Researcher: The target is a bacterial META domain-containing protein, with this sequence: MKKSLILLSVLAFFGCANTNNVEVAKEVKKLENKEYKISKIIVKDTNKEYSNSSNWSLIIEDNKLGMFVGCNRIFSAIKQENNNIYYENPASTKMMCPNQVMEVENAVASSLTSMQIIENGLENDKVKIIFE

The starting minibinder is: MSDEELDKKLEKYLKKAKNGEEVAKGLKKMYPATPFGYVLDNYLDKGKEKSLDEIIEDYKEVLDNILDSDKESKRHAKRLIKFLEKKREELNQ

Computed backbone of the complex, before any changes:
């Protein structure tokens, strides 16, 4: 009858104790190798919100990022660490487009140092990029 | 931008360049015709003089960072690099 404490060991160790590895894995946010469609960009300096009107996208291919927010193609090497994306040597095409498009693109381009990976997008002190 | 338009701008702005500094100045004048605007701006804004060899290596690094799926940007970068390599050969003779 004293061996009936099997209930204690089963309940204590089996169901809930192993979530730590899963929670650690889920807490490390990384963007996947795919195309993310961008729905909105908030420019924090002006507090203006811009909605996607021209097939805005962000593409991840391993350590490379490509982005289109209406005018120029933006590309960079990246590292994804500690829930952040770090941009290394970003570059873009240099076309001129209407002022509203250039305002969004310039805000994004000037922020290509790092961004925090958030639940549905990317964010730093300059911009918030919201995925569809 | 077409390959022909890129070639015309490269010839127009870089034909008479005699060193890396003049190449960098010519590339800056090609804005917005080059896919490397932000890399080029950082080079010129820092005030550092770069040799033509260093400029070529910078653009090769940018080429390596272009998405494999972005064939148009890769083609433009390769064409720019080939022009600069040809220019380097001309200046070394």
């Amino acid at each position: 009858m004293k061996k009936s404490l099997i209930l204690l060991s089963v309940l204590a160790f089996f169901g809930c104790a192993n979530t730590n590895n899963v929670e650690v894995a889920k807490e490390v946010k990384k963007l996947e190798n795919k195309e993310y469609k961008i729905s909105k960009i908030i420019v924090k300096d002006t507090n203006k919100e811009y909605s996607n009107s021209s097939n805005w996208s962000l593409i991840i291919e391993d350590n490379k990022l490509g982005m289109f927010v209406g005018c120029n193609r933006i590309f960079s090497a990246i590292k994804q660490e500690n829930n952040n994306i770090y941009y290394e040597n970003p570059a873009s095409t240099k076309m001129m487009c209407p002022n509203q498009v250039m305002e969004v693109e310039n805000a994004v381009a000037s922020s290509l140092t790092s961004m925090q990976i958030i639940e549905n997008g990317l964010e730093n002190d300059k911009v918030k990029i919201i995925f569809e | 931008m077409s390959d022909e338009e890129l070639d015309k701008k490269l010839e127009k702005y870089l034909k008479k360049a005699k060193n890396g500094e003049e190449v960098a100045k010519g590339l800056k004048k090609m804005y917005p015709a080059t896919p490397f605007g932000y890399v080029l701006d950082n080079y010129l804004d820092k005030g550092k003089e770069k040799s033509l060899d260093e400029i070529i290596e910078d653009y090769k690094e940018v080429l390596d960072n272009i998405l494999d799926s972005d064939k148009e940007s890769k083609r433009h970068a390769k064409r720019l690099i080939k022009f600069l390599e040809k220019k380097r050969e001309e200046l070394n003779q």

Modeller: Every structure and binding outcome here is computed rather than measured.

Researcher: Binder F36, in a loop, grazes target A91 and S92. Would F36->K likely compromise the binder's hold?

Modeller: Unlikely; the predicted hold stays about the same. The lysine rests against target S110, apparently trading one peripheral contact for another. The starting design remains the baseline.

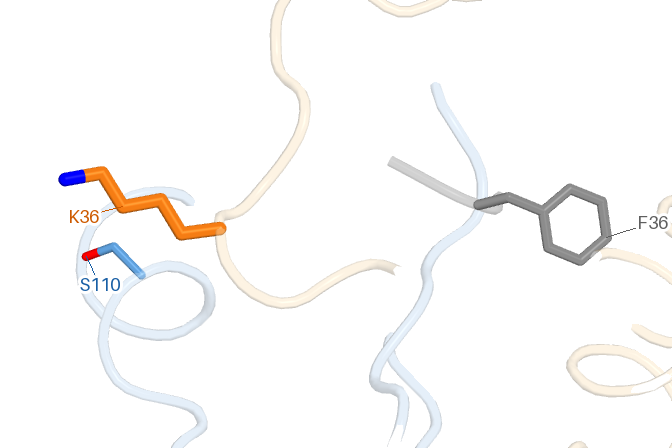
F36->K near target S110, with the old side chain gray, the new one orange and target residues blue, as in all close-ups. In every panel, a dashed line is a polar contact in that particular model; some don't hold up in repeat predictions, and the text doesn't count them.

Researcher: Binder V39 brushes target P90, while in helix 3, V62 lies against target F75 and A91, and N65 against A77. Would V39->E + V62->S + N65->Y leave it binding any differently?

Modeller: Yes, more weakly, by prediction, and with no reliable pose. Shrinking one interface side chain while enlarging its neighbour may spoil the fit, but no single mutation can be blamed. The baseline stands.

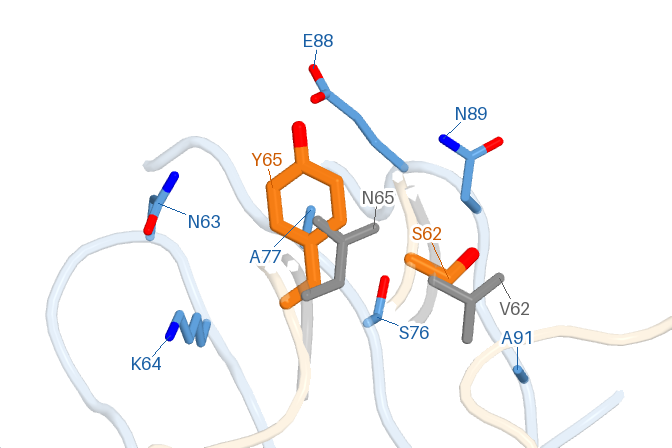
N65->Y and V62->S with target residues including K64, A77 and A91.

Researcher: Take F36->K + Y43->I + S73->L. Binder F36 skims target A91 and S92, Y43 has no lasting contact, and S73, in helix 4, just reaches target R73 and F75. Is this a downgrade?

Modeller: No, a large predicted upgrade, and the new baseline. Binder L73 settles against target F75 and T93, and binder D70 now meets target R73. Binder K36 only brushes the target and I43 stays clear. Leucine covering an aromatic ring is a plausible source of the gain, though it isn't isolated here.

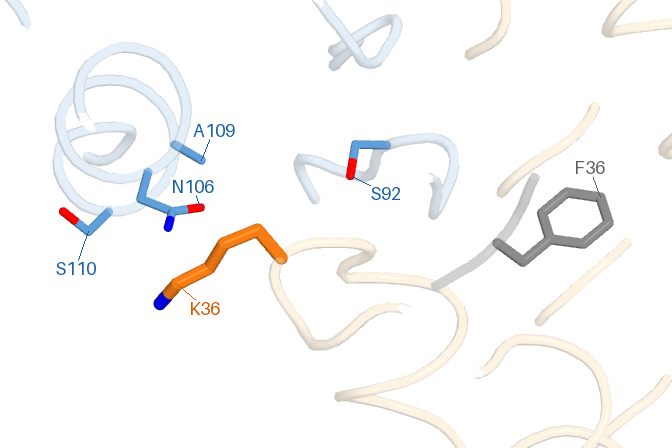
F36->K with target S92, N106, A109 and S110.

Researcher: Binder K36 grazes target S92, N106 and A109, L40 has no steady partner, and D70 forms a salt bridge with target R73. Does K36->E + L40->R + D70->E improve binding, or is it a liability?

Modeller: It's a predicted liability, so we drop it. Binder E36 is out of contact, R40 skims target N89 to A91, and E70 keeps the bridge but loses the close packing. Binder Y38 gains target F75, which evidently doesn't compensate.

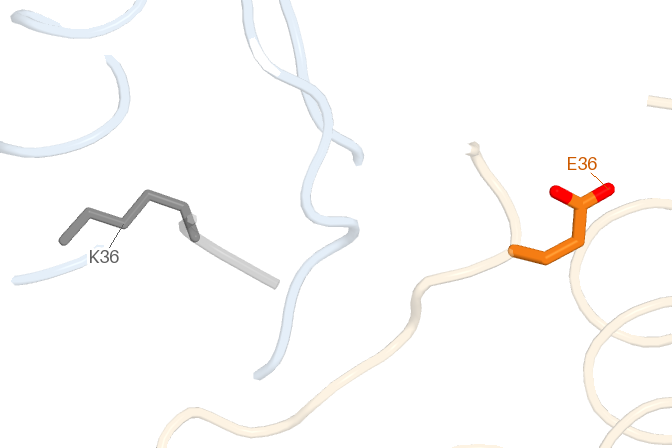
K36->E, with no target residue close enough to draw.

Researcher: Binder E61 hydrogen-bonds to target N89. Binder D68 forms a salt bridge with target K64 and a backbone hydrogen bond to target E61, and K36 makes its light contacts. How does K36->R + E61->P + D68->N alter recognition?

Modeller: Predicted recognition worsens sharply, and no dependable pose emerges. Proline could distort helix 3, and asparagine lacks the charge for the bridge; either might be responsible. We keep the baseline.

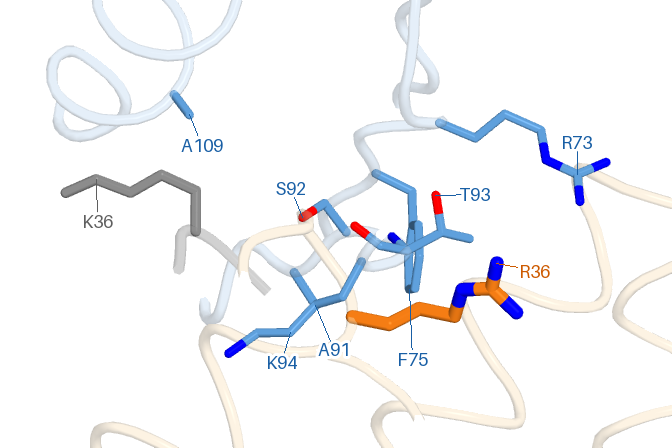
K36->R overlaid on the earlier pose, near target residues including R73, F75 and K94.

Researcher: Binder L73 sits against target F75 and T93. Would L73->K likely compromise the hold?

Modeller: Yes, severely in the prediction, which finds no convincing pose. This spot probably wants a nonpolar side chain, and lysine also brings positive charge near target R73. Leucine stays.

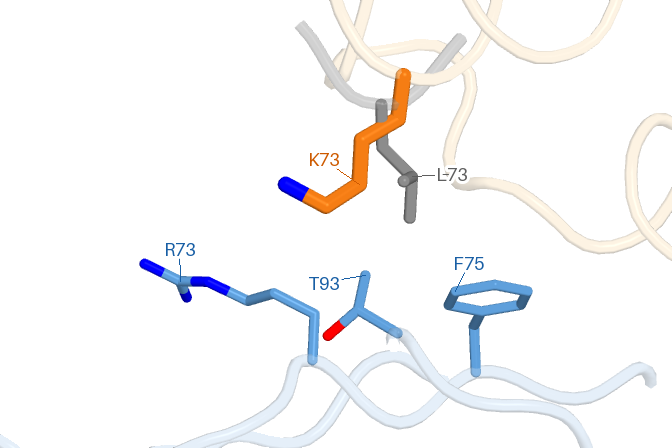
L73->K with target R73, F75 and T93.

Researcher: Binder V62 also leans on target F75. Would V62->N change binding?

Modeller: Yes, it is predicted to bind more strongly, and becomes the baseline. Binder N62 still touches target F75, and binder N65 now reaches that ring too. Helix 3 may seat better, although the contacts don't fully explain the preference for a polar residue.

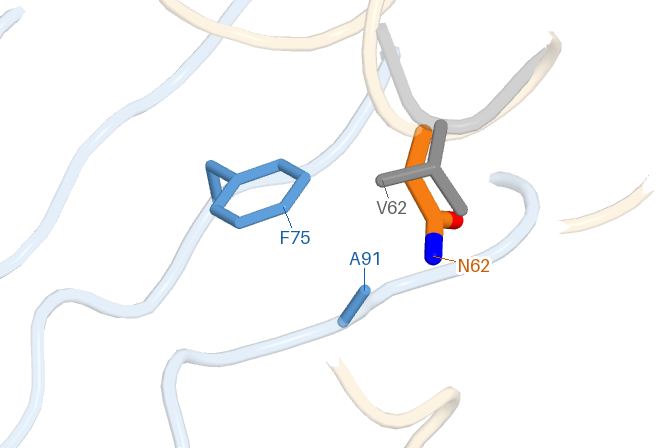
V62->N with target F75 and A91.

Researcher: Binder Y31, in helix 2, rests on target K94, and I43 has no steady contact. Binder L67, in a loop, nestles among target I59, E61, K64, L65 and G66. Should Y31->H + I43->F + L67->A count as a downgrade?

Modeller: Yes, a predicted downgrade, and it isn't kept. Binder H31 adds a hydrogen bond to the backbone of target K94, while F43 bonds backbone to backbone with target P90 and reaches A109 and L112. But binder A67 hardly touches anything, and I66 loses its backbone bond to target K64. Emptying the leucine's site probably outweighs the gains.

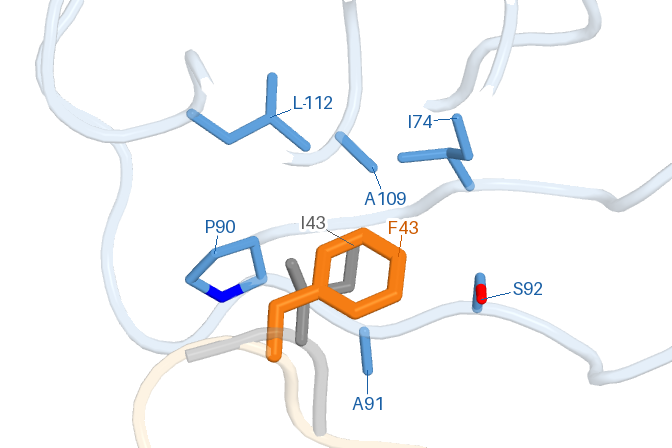
I43->F with target residues including P90, A109 and L112.

Researcher: Binder K46, in a loop, has no steady target partner. Is K46->N a help or a liability?

Modeller: Neither; it's predicted to be neutral. Asparagine makes no lasting contact either, which is presumably why. The baseline keeps lysine.

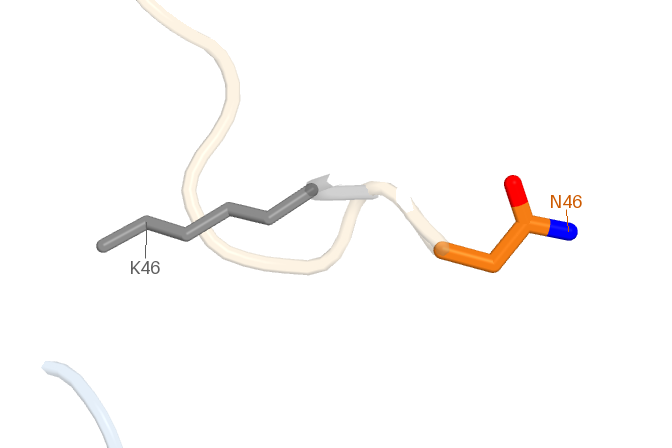
K46->N, with no target residue close enough to draw.

Researcher: Binder K36 now lies against target M95, and I43 remains clear. D41, in the binder's strand, pairs backbones with target S92 and forms a salt bridge with K94. How does K36->H + D41->Q + I43->L alter recognition?

Modeller: Recognition worsens in the model, so the baseline holds. Binder Q41 loses both the bridge and the backbone pairing, H36 only skims target T93 and M95, and L43 stays clear. Losing the acid is the likeliest cause, though not isolated.

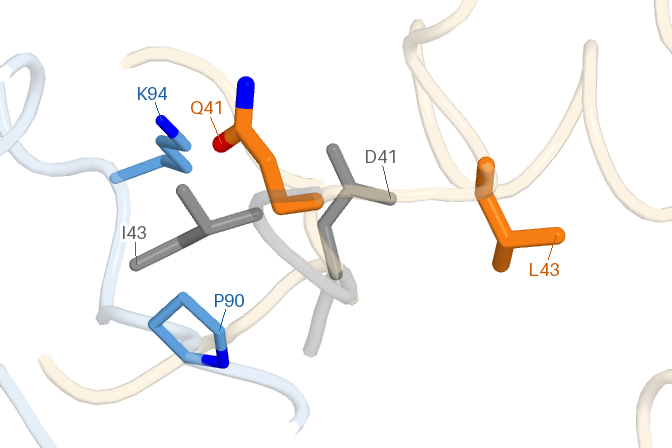
I43->L and D41->Q with target P90 and K94.

Researcher: Binder D41 holds target S92 and K94, K46 is free, and N65 lies against target F75 and A77. Would D41->R + K46->H + N65->H likely compromise the hold?

Modeller: Yes, the predicted hold suffers badly, with no trustworthy pose. Arginine would face target K94 with the same charge, and histidine may fit poorly at binder position 65. None is carried forward.

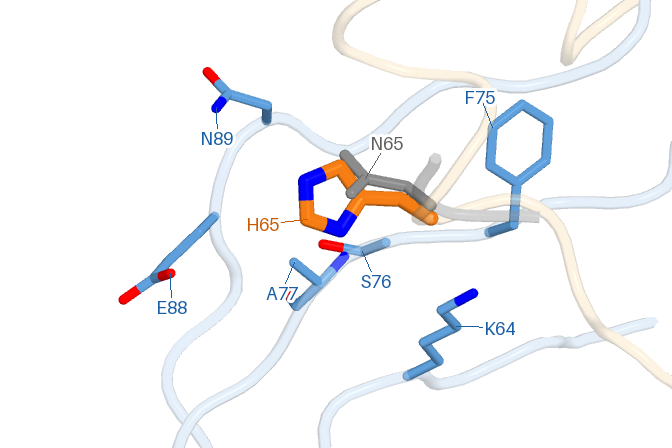
N65->H overlaid on the earlier pose, near target residues including F75, A77 and N89.

Researcher: Binder D68 bridges to target K64 but also sits near the like-charged target E61. Would D68->N alone make any difference?

Modeller: Yes, predicted binding is far weaker, and the pose becomes uncertain. Since the two side chains are nearly the same shape, the attraction to target K64 probably matters more than any repulsion from E61. Aspartate stays.

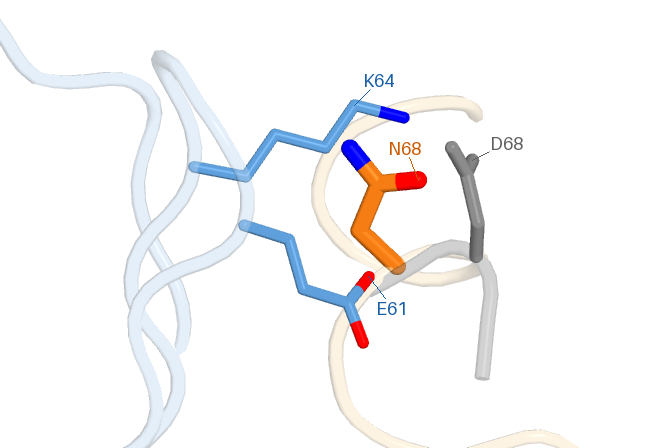
D68->N overlaid on the earlier pose, with target E61 and K64.

Researcher: Binder V39 lightly touches target S92 to K94, and N65 meets target F75 and A77. Is V39->Y + N65->L a downgrade?

Modeller: Yes, a predicted downgrade, so we set it aside. Binder Y39 lies against target K94 and L65 keeps the asparagine's partners, but binder E61 loses its hydrogen bond to target N89. A small shift of helix 3 could be the reason.

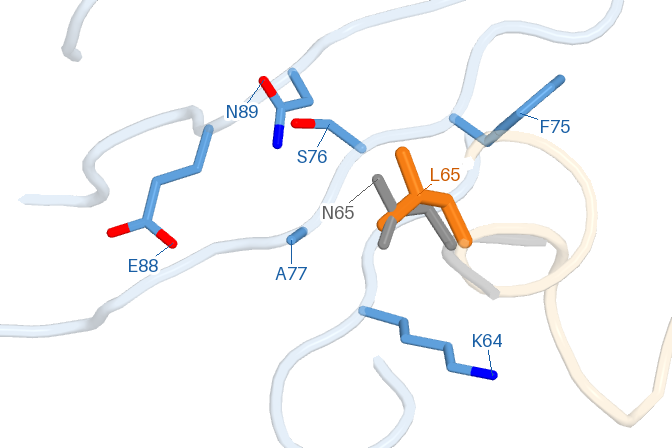
N65->L with target residues including F75, A77 and N89.

Researcher: Binder A24, in helix 2, has no steady contact, while D41 engages target S92 and K94. Does A24->Q + D41->E help or hurt?

Modeller: It improves predicted binding and becomes the baseline. Binder E41 keeps the backbone pairing and salt bridge, and Q24 stays off the target. The longer acid may reach target K94 more comfortably, or glutamine may act indirectly; the contacts don't tell us.

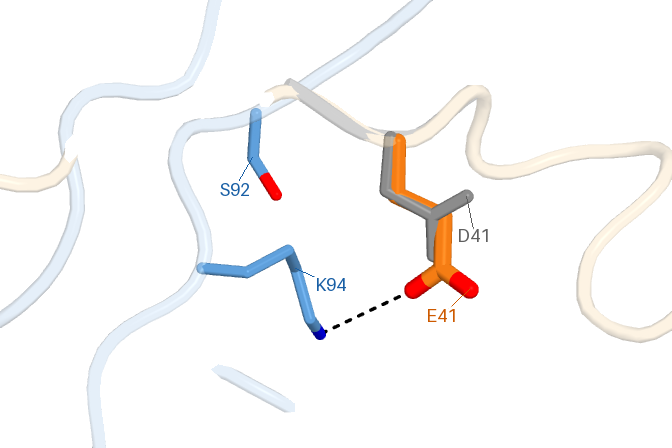
D41->E with target S92 and K94.

Researcher: Binder K46 now sits near the like-charged target K94, N65 touches target F75 and A77, and D70 bridges to target R73. How does K46->S + N65->E + D70->F alter recognition?

Modeller: Predicted recognition worsens greatly, leaving no credible pose. Phenylalanine gives up the bridge, and glutamate puts a charge against a largely nonpolar patch. Both could contribute, and the baseline is unchanged.

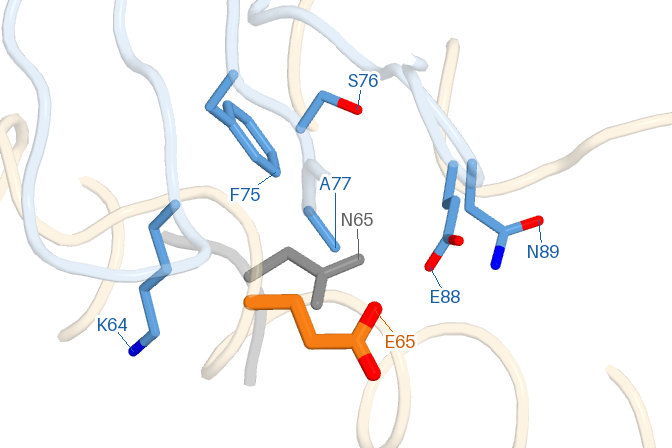
N65->E overlaid on the earlier pose, near target residues including F75, A77 and E88.

Researcher: Binder N62 contacts target F75. Would restoring valine with N62->V likely compromise the hold?

Modeller: Yes, the predicted loss is large, so asparagine stays. Valine touches target F75 and A91, and binder E72 gains a salt bridge to target R73, while binder L73 slips off that arginine. The contacts don't explain so big a drop, but the direction agrees with the earlier round at this position.

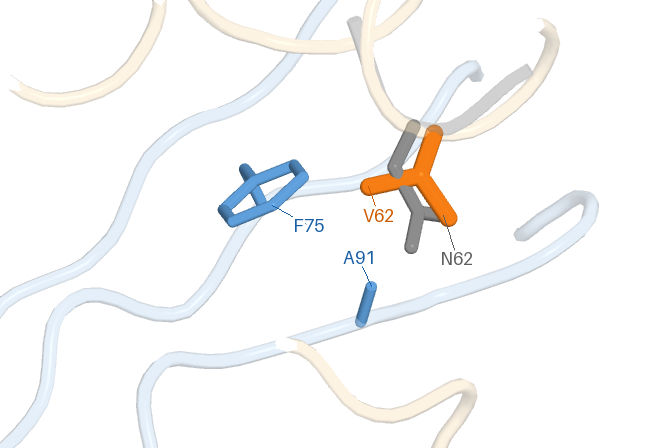
N62->V with target F75 and A91.

Researcher: Binder L67 fills its site among target I59, E61 and K64 to G66. Would L67->Q bind any differently?

Modeller: Yes, far more weakly, by prediction. Glutamine still reaches target I59, E61 and G66 but lets go of K64 and L65. Binder I66 loses its backbone bond to target K64, and binder L40 leaves target T93. The site seems to need nonpolar bulk, so leucine stays.

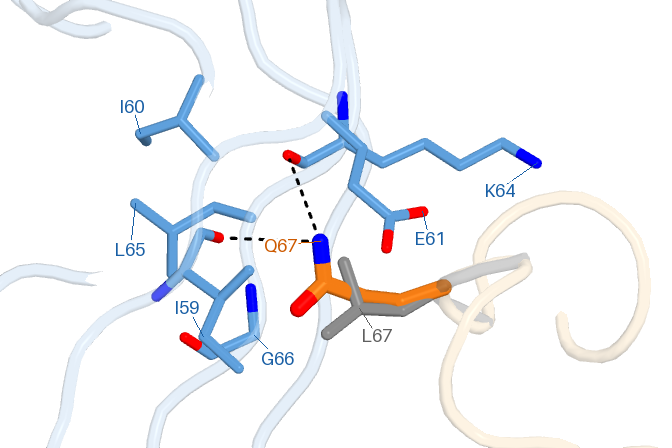
L67->Q with target I59, I60, E61, K64, L65 and G66.

Researcher: Binder E41 engages target S92 and K94, binder E61 bonds to target N89, and binder D68 bridges to target K64. Is E41->I + E61->K + D68->G a downgrade?

Modeller: Yes, a large predicted downgrade, with no reliable pose, and it isn't kept. Both salt bridges lose their acids, and the earlier D68->N result suggests that losing even that one could be enough.

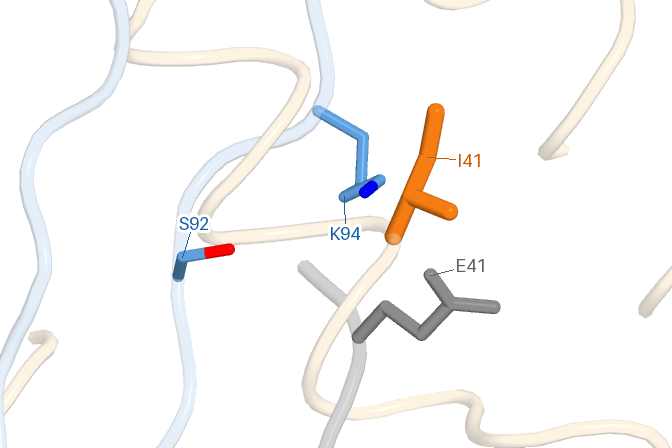
E41->I overlaid on the earlier pose, with target S92 and K94.

Researcher: Which design comes out best overall?

Modeller: The one carrying A24->Q + F36->K + D41->E + Y43->I + V62->N + S73->L. It is predicted to bind far better than the start, with a confidently modelled interface: MSDEELDKKLEKYLKKAKNGEEVQKGLKKMYPATPKGYVLENILDKGKEKSLDEIIEDYKENLDNILDSDKELKRHAKRLIKFLEKKREELNQ

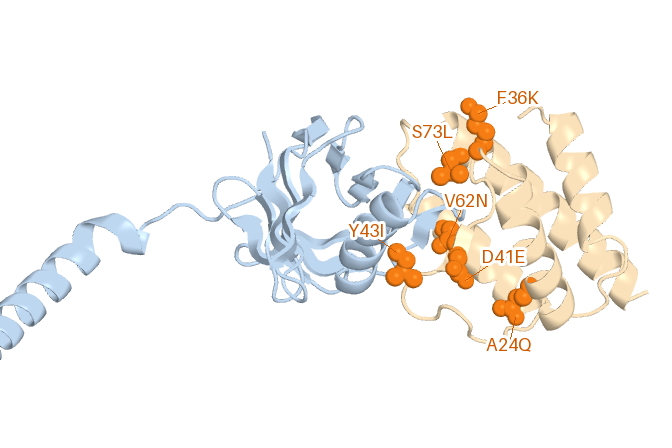
The whole final complex, with the target pale blue, the binder pale orange and side chains that differ from the start as orange spheres.

Researcher: What does this target want from a binder?

Modeller: The predictions favor leucine at binder position 67, by target I59 and L65, and at binder position 73, over target F75 and T93. They prefer asparagine to valine at binder position 62, also against target F75.

Around these, they favor acids facing the target's basic residues: binder D68 for K64, E41 for K94 and, less certainly, D70 for R73. In the final model, binder V39, E41 and I43 also pair backbones with target K94, S92 and P90, while binder E61 bonds to target N89.

They argue against making either leucine polar or charged, and against neutralizing binder D68. Removing the acid at binder position 41 or replacing N65 also looks costly, though those mutations only appear in combinations. Binder positions 36 and 46 each tolerate a lone substitution, and extra contacts alone are no guarantee of better predicted binding.